The target is mitochondrial 5-demethoxyubiquinone hydroxylase.

Target sequence: STSSAALPPYRTAIVHPIVRVDHAGELAADSIYAGQLAVLPKNHRFVPVVEEMRREEKRHLDEMERLVAKYGVRPTALAPICSVAGFLLGAGTALMGEKAAMACTIAVEEVIGQHYNDQIKQLLADNPDAHRELVEKLVEFRDDEMEHHDTGVRHEGLEAPFYDALKTVIQTGCKTAIWITQRI

Starting nanobody, numbered sequentially along the chain: EVQLQASGGGFVQPGGSLRLSCAASGATLIIYAIGWFRQAPGKEREFVSAIRWRNPNIHYYADSVKGRFTISRDNSKNTVYLQMNSLRAEDTATYYCAWDDSFLDPREFEYWGQGTQVTVSS

Predicted starting complex, target first:
Amino acid sequence: STSSAALPPYRTAIVHPIVRVDHAGELAADSIYAGQLAVLPKNHRFVPVVEEMRREEKRHLDEMERLVAKYGVRPTALAPICSVAGFLLGAGTALMGEKAAMACTIAVEEVIGQHYNDQIKQLLADNPDAHRELVEKLVEFRDDEMEHHDTGVRHEGLEAPFYDALKTVIQTGCKTAIWITQRI
Amino acid sequence: EVQLQASGGGFVQPGGSLRLSCAASGATLIIYAIGWFRQAPGKEREFVSAIRWRNPNIHYYADSVKGRFTISRDNSKNTVYLQMNSLRAEDTATYYCAWDDSFLDPREFEYWGQGTQVTVSS
Repeated sequence: STSSAALPPYRTAIVHPIVRVDHAGELAADSIYAGQLAVLPKNHRFVPVVEEMRREEKRHLDEMERLVAKYGVRPTALAPICSVAGFLLGAGTALMGEKAAMACTIAVEEVIGQHYNDQIKQLLADNPDAHRELVEKLVEFRDDEMEHHDTGVRHEGLEAPFYDALKTVIQTGCKTAIWITQRI
Repeated sequence: EVQLQASGGGFVQPGGSLRLSCAASGATLIIYAIGWFRQAPGKEREFVSAIRWRNPNIHYYADSVKGRFTISRDNSKNTVYLQMNSLRAEDTATYYCAWDDSFLDPREFEYWGQGTQVTVSS
């Protein structure tokens, strides 16, 4: 026989904020790379690298949209703002130079990777078997985002002018956006 | 919870070889990386090598062991290996395996297993 698993109401309160935040994050990530590509010269040696990372973020976004539909999650009210802010961040850091664009990737991916870990721990603390599919997906996404982080390091992101200040500003913004998106 | 068990230590002559094993059990899905560290008496703990759990082709070595040590993961088992060749007296130490759930500081892992003694002596 077959059975389907439906979330009990109390697990909706755990799963919906997670899927909502992660969906917004993938929207923002796609927009960041779009902004970088809008600024970098089309023949720049980093363009193929950024295009590859963007393709992976689009795959993540597609999967998050499927999960939004699967769990009946309300997308964040901030989705258009996340897209615009992401684009401006990507374009702005790329205008500062290619190393600053890579520094943006490093900074964002550190926050996102840790946030995925926090979500995984939350799901496992509730019920590992009930959340197996979501946990497996979040682990996959975490590992992919840390590969993007490493790509940024390999492409001179740590050499960006004012790197520590840039990282602090970007990461504070990311953490604030996550905090807000968890609520609305 | 993830638990690590290190084994394979022992006595070996200079120039010899040993293979250390780090077996992981429990919630291994969440592991991002496994690393090996060592501590000689009277010295501070130092990084030896690390490997990504889901992408074992990504690995790292301390300069002091490059070319002599090889880290690997058995795809069919939750075990990481450190093959130590061309061993020297300065490699004598207690070797620890550790795991981490993110790669934010490659020089520091958060969760530690028990150590295994490696002694290189003629």

All structures and binding effects described here were predicted by computation, and none was measured.

## Trial 1: Ile31→Glu

Substituting Ile31→Glu in the binder's CDR1 reduced predicted binding. Ile31 had met the target through a backbone hydrogen bond to Arg142, whereas the glutamate variant could not be placed on the target with confidence. A backbone bond might seem indifferent to the side chain, but it depends on the loop holding its shape, which a charged residue may have disturbed. The starting design remained the baseline.

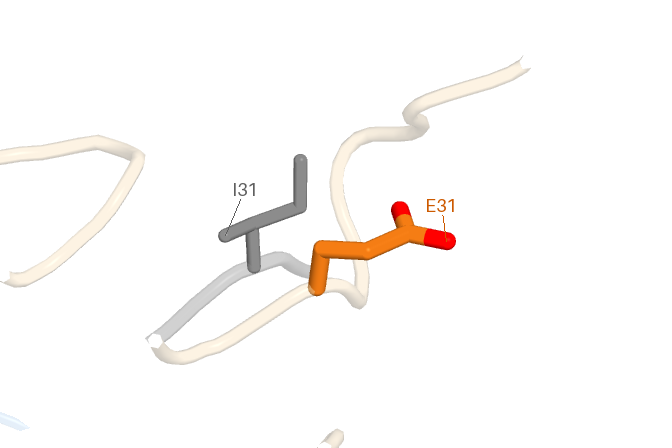
Ile31→Glu, with no target residue near enough to draw; close-ups show the old side chain in gray, the new one in orange and target residues in blue. In every panel, a dashed line is a polar contact in that particular model; the discussion ignores those that don't recur across predictions.

## Trial 2: Arg54→Gly

With Arg54→Gly in CDR2, predicted binding was reduced. The arginine had rested against the target's Val139 and formed a salt bridge with Asp143, although it also lay near the like charge of Arg142. Glycine kept no stable contact, and the binder shifted. Its Asp101 and Phe103 gained some packing, but its Ile30 lost a backbone hydrogen bond to the target's Arg142. Arginine's salt bridge and packing apparently outweighed any repulsion, and it was retained.

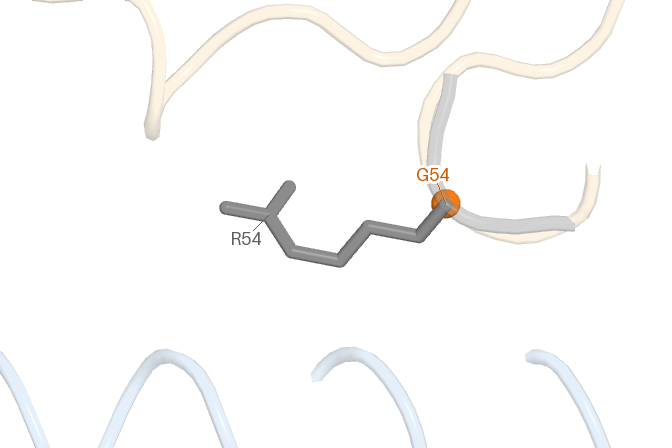
Arg54→Gly, with the old binder superimposed on the new pose and no target residue near enough to draw.

## Trial 3: Leu29→Ile

The CDR1 substitution Leu29→Ile improved predicted binding. Leucine had lain against the target's Val135 and Glu136, and isoleucine kept those contacts while also reaching Val139. Next door, the binder's Ile30 gained contact with the target's Lys121.

Leucine and isoleucine are equally large and similarly hydrophobic, but isoleucine branches closer to the backbone. That shape probably fitted better against the valines on this helical surface. The Ile29 design became the baseline.

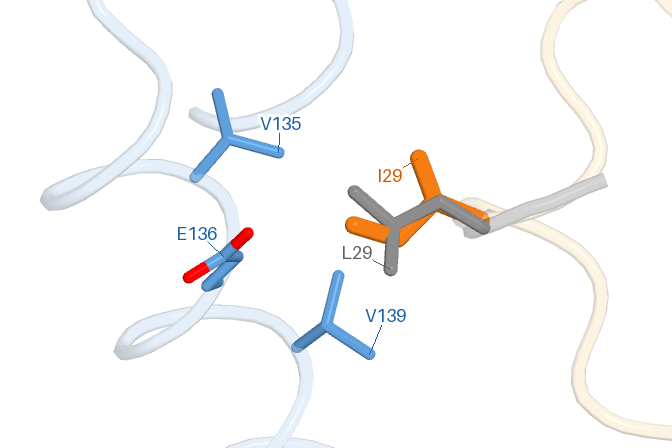
Leu29→Ile beside the target's Val135, Glu136 and Val139.

## Trial 4: Ile30→Phe

Changing the next CDR1 residue, Ile30→Phe, reduced predicted binding. Isoleucine had nestled against the target's Ile120 and Lys121 while its backbone hydrogen-bonded to Arg142. Phenylalanine kept the packing and extended it to Leu124, but lost the hydrogen bond. The binder's Ile31 also lost its bond to Arg142, and Ile29 came away from the target's Val135. The larger ring may have won its extra contact by displacing the loop, so the baseline kept Ile30.

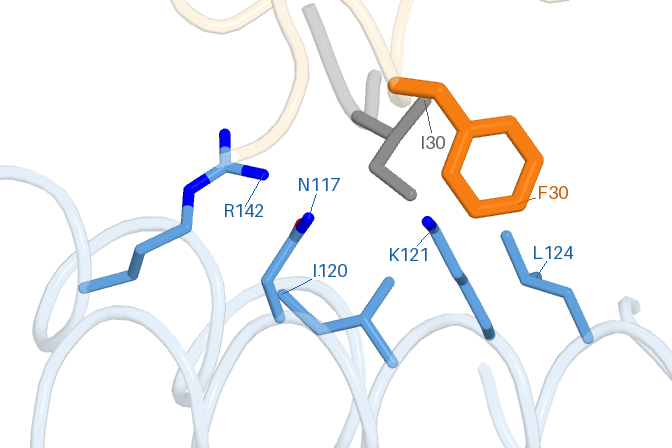
Ile30→Phe with the target's Asn117, Ile120, Lys121, Leu124 and Arg142.

## Trial 5: Arg52→Asn

Arg52→Asn, in CDR2, greatly reduced predicted binding. Arginine had formed a salt bridge with the target's Asp150, and the shorter, neutral asparagine found no lasting partner. The binder moved, and its Ile31 traded the hydrogen bond to the target's Arg142 for contacts with Asn117 and Ile120. Because the changes reached into another loop, the salt bridge probably helped orient the whole binder. Arg52 stayed.

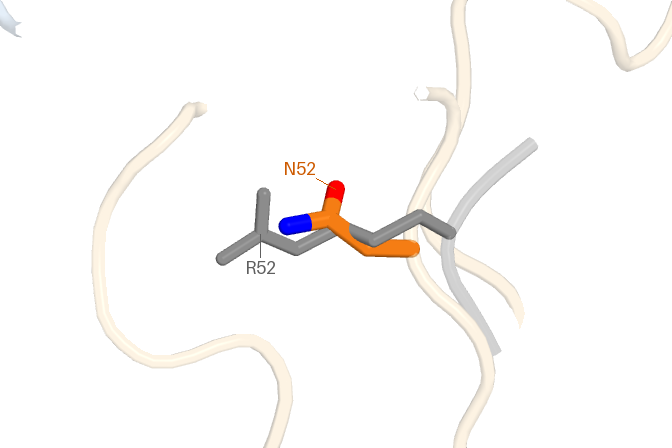
Arg52→Asn, with the old binder overlaid on the new pose and no target residue within drawing range.

## Trial 6: Ile30→Asp

After Ile30→Asp in CDR1, predicted binding was sharply reduced. Where isoleucine had touched the target's Ile120 and Lys121 and bonded through its backbone to Arg142, the aspartate variant gave no reliable pose.

A nearby lysine and arginine can make an acidic residue look attractive. However, much of a lysine side chain is hydrocarbon, and burying a carboxylate beside Ile120 would mean stripping away its water. Together with the phenylalanine result, this suggested a site suited to a hydrophobic side chain of moderate size. The substitution was dropped.

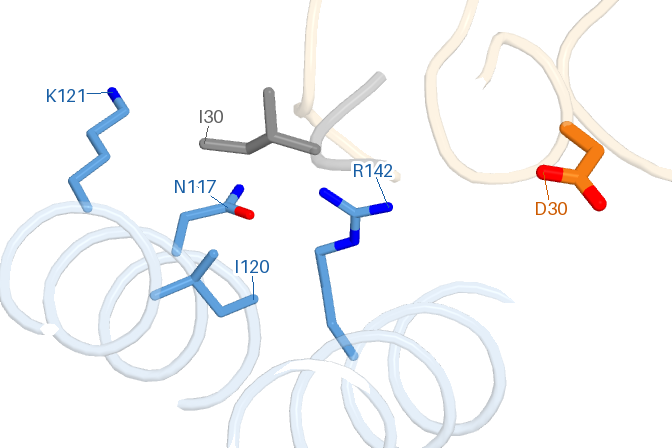
Ile30→Asp, with the variant placed on the earlier design's pose beside the target's Asn117, Ile120, Lys121 and Arg142.

## Trial 7: Ile58→Phe

Ile58→Phe in CDR2 left predicted binding essentially unchanged. Isoleucine had only grazed the target's Glu147, and phenylalanine made no consistent contact. The position seemed to lie at the rim of the interface, where a larger hydrophobic group had little to gain or disturb. The baseline kept Ile58.

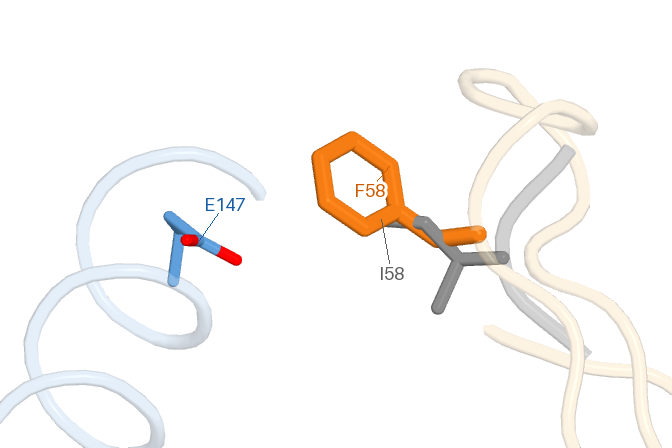
Ile58→Phe near the target's Glu147.

## Trial 8: Ile31→Glu

Ile31→Glu was tried again, now with Ile29 in CDR1, and predicted binding was greatly reduced. Once more, a design whose Ile31 backbone bonded to the target's Arg142 gave way to one with no dependable placement. Glutamate had now fared poorly in both backgrounds, although without a pose the cause remained uncertain. Ile31 was kept.

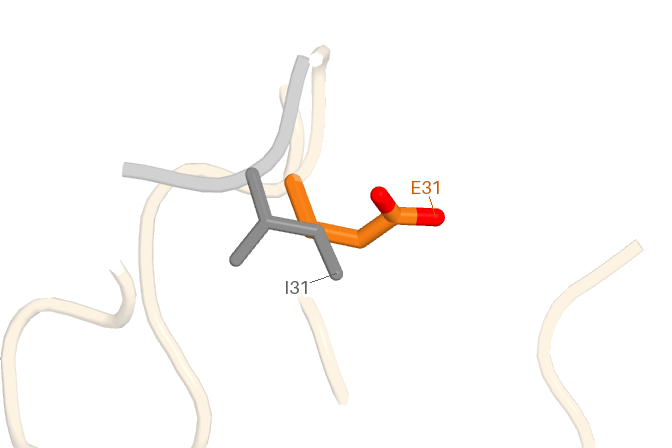
Ile31→Glu in the Ile29 design, with no target residue close enough to show.

## Trial 9: Leu104→Gly

In CDR3, Leu104→Gly reduced predicted binding. Leucine had leaned against the target's Glu110 and Met146, and glycine, lacking a side chain, held neither contact. The binder's Phe103 picked up a contact with the target's Gly113, but this did not make up the loss. Leucine probably contributed by covering nonpolar surface, and glycine may also have loosened the loop. The baseline stood.

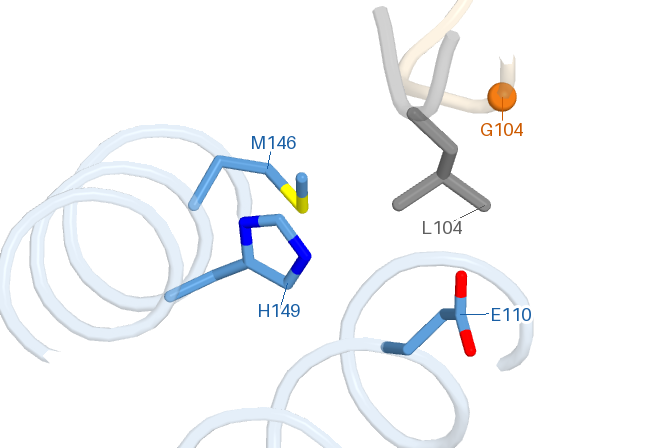
Leu104→Gly with the target's Glu110, Met146 and His149.

## Trial 10: Ser102→Ile

With Ser102→Ile in CDR3, predicted binding was improved. The small, polar serine had only brushed the target's Gln114, Asn117 and Met146. Isoleucine settled against Gln114 and Met146, turning glancing contacts into packing. Methionine offers a flexible, nonpolar surface, and the branched side chain probably filled space that serine had left open. Ile102 joined Ile29 in the new baseline.

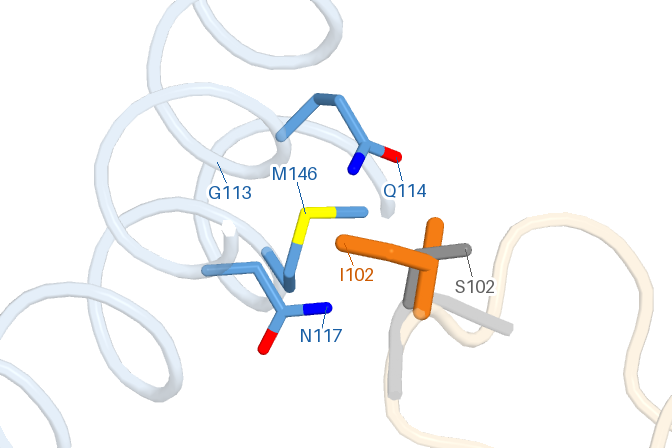
Ser102→Ile among the target's Gly113, Gln114, Asn117 and Met146.

## Trial 11: Ile31→Pro

The substitution Ile31→Pro in CDR1 reduced predicted binding by a wide margin. Proline preserved the backbone hydrogen bond to the target's Arg142, but the binder's Ile29 lost its contacts with Leu124, Val135 and Glu136. New packing by the binder's Ile30 and Phe103 did not compensate.

Proline restricts the backbone and may have bent the loop so that Ile29 lifted away. Both this result and those with glutamate fitted the idea that Ile31 supports the shape of CDR1. It remained in place.

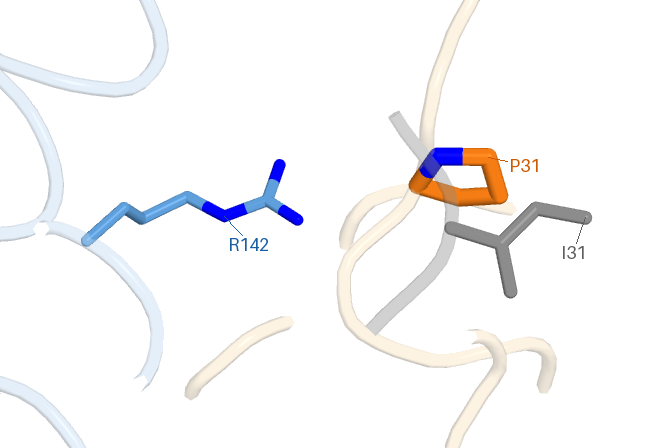
Ile31→Pro beside the target's Arg142.

## Trial 12: Ile102→Gln

Ile102→Gln in CDR3 brought a large reduction in predicted binding. Isoleucine had fitted against the target's Gln114 and Met146, while glutamine only skimmed Gln114 and Lys121. The pose shifted, and although the binder's Phe103 reached Met146, its Ile29 and Ile30 lost packing in CDR1. As with serine, a polar side chain seemed poorly matched to the surface around Met146. The baseline retained Ile102.

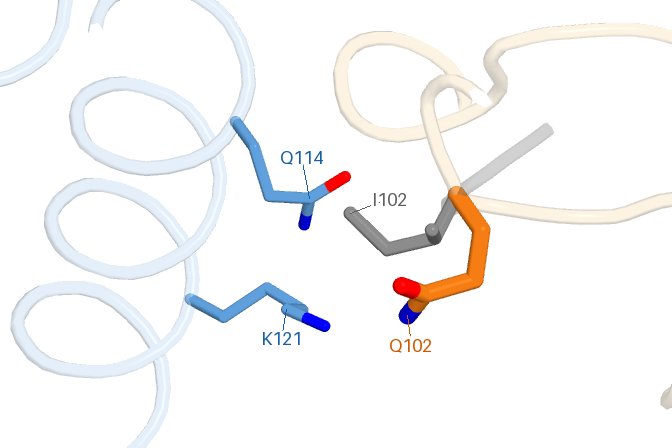
Ile102→Gln near the target's Gln114 and Lys121, with the old binder superimposed on the new pose.

## Trial 13: Glu110→Lys

Glu110→Lys, at the binder's own position 110 in CDR3, improved predicted binding. Glutamate had made no persistent contact, and lysine only lightly touched the target's Gln114, so direct contacts explained little of the gain. One possibility is a longer-range electrostatic effect, since this face of the target carries acidic residues, including its own Glu110, Asp143, Glu147 and Asp150. Lys110 was carried into the baseline alongside Ile29 and Ile102.

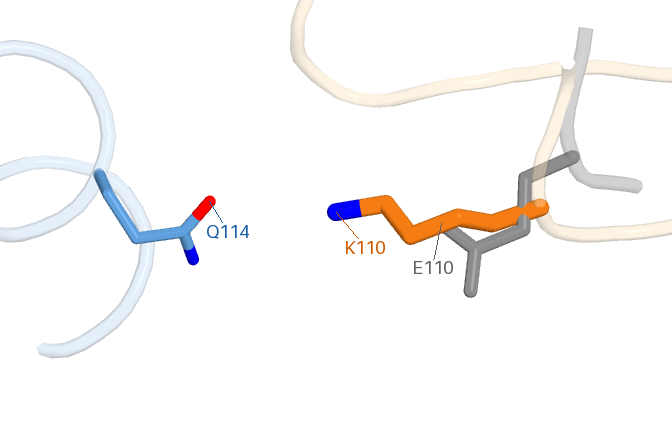
The binder's Glu110→Lys near the target's Gln114.

## Trial 14: Ile102→Tyr

When CDR3 received Ile102→Tyr, predicted binding was reduced. Tyrosine kept isoleucine's contacts with the target's Gln114 and Met146, added packing against the target's Glu110 and Gly113, and hydrogen-bonded to the backbone of that glutamate. These richer contacts did not explain the outcome. The bulky ring may have fitted with some strain, or its hydroxyl may have been costly to bury. Isoleucine remained the most favorable residue tried here and was kept.

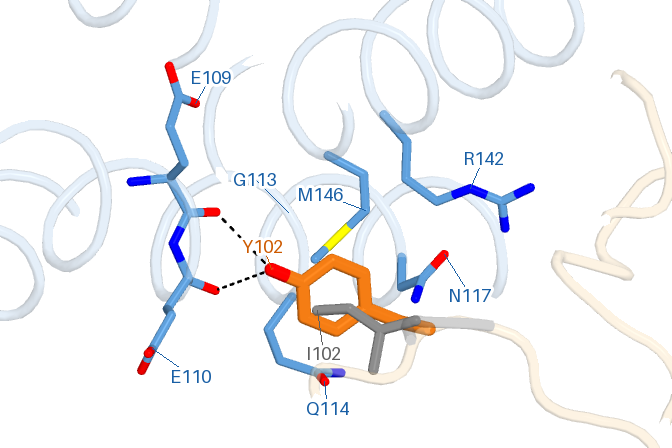
Ile102→Tyr with the target's Glu110, Gly113, Gln114, Asn117, Arg142 and Met146.

## Trial 15: Lys110→Gly

Substituting Lys110→Gly in the binder's CDR3 reduced predicted binding. Lysine's faint contact with the target's Gln114 disappeared, while the binder's Leu104 gained contact with Met146. Glycine, like lysine, lacks the original negative charge, so lysine appeared to offer something beyond removing the glutamate. Its positive charge could be responsible, though glycine's flexibility could also have contributed to the loss. Lys110 stayed.

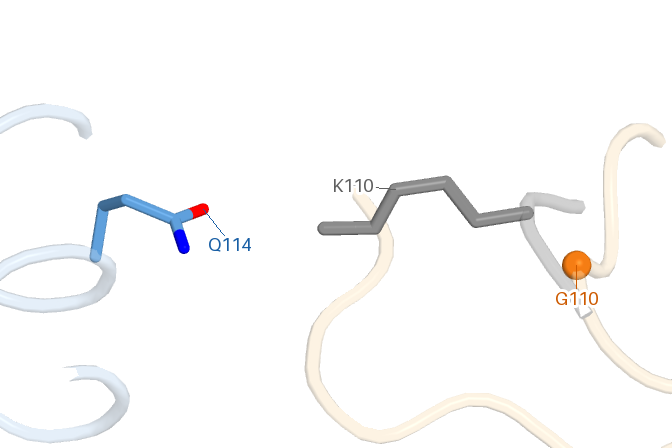
The binder's Lys110→Gly near the target's Gln114.

## The design and its target

The best design overall carried Leu29→Ile + Ser102→Ile + Glu110→Lys. Its predicted binding was greatly improved over the start, and its interface was modelled with confidence.

Final sequence: EVQLQASGGGFVQPGGSLRLSCAASGATIIIYAIGWFRQAPGKEREFVSAIRWRNPNIHYYADSVKGRFTISRDNSKNTVYLQMNSLRAEDTATYYCAWDDIFLDPREFKYWGQGTQVTVSS

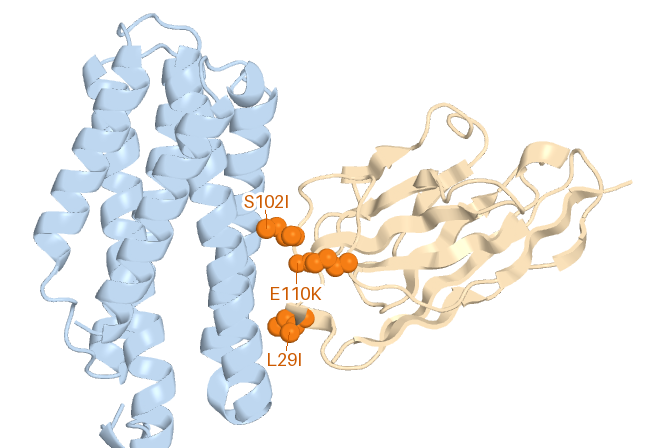
The whole final complex, with the target in pale blue, the binder in pale orange and the side chains that differ from the start as orange spheres.

The predictions favored a binder that combined compact hydrophobic side chains with well-placed charges against the target's helices. In CDR1, Ile29 covered the target's Leu124, Val135, Glu136 and Val139, while Ile30 met Ile120 and Lys121. The backbones of Ile30 and Ile31 bonded to the target's Arg142, and isoleucine was preferred to every alternative tried at both positions. In CDR3, a branched aliphatic residue at 102 suited the target's Gln114 and Met146, and Leu104 ended up against the target's Glu110 and His149.

Long, positive side chains were favored in CDR2, where Arg54 paired with the target's Asp143 and Arg52 with Asp150 at first and Glu147 in the final model. Lysine was also preferred at binder position 110, despite little direct contact. The binder's Tyr32 lay against the target's Arg142, Asp143 and Met146, and its Asp101 engaged Asn117, Lys121 and Arg142, but neither was varied, so their requirements remained untested.

The predictions argued against acidic residues at binder positions 30 and 31, proline at 31, and trimming away Arg52, Arg54, Leu104 or Lys110. They also disfavored serine or glutamine at 102, as well as phenylalanine at 30 and tyrosine at 102, even though those rings touched more of the target. What they favored was a close fit that left the CDR1 backbone bonds and the CDR2 salt bridges intact.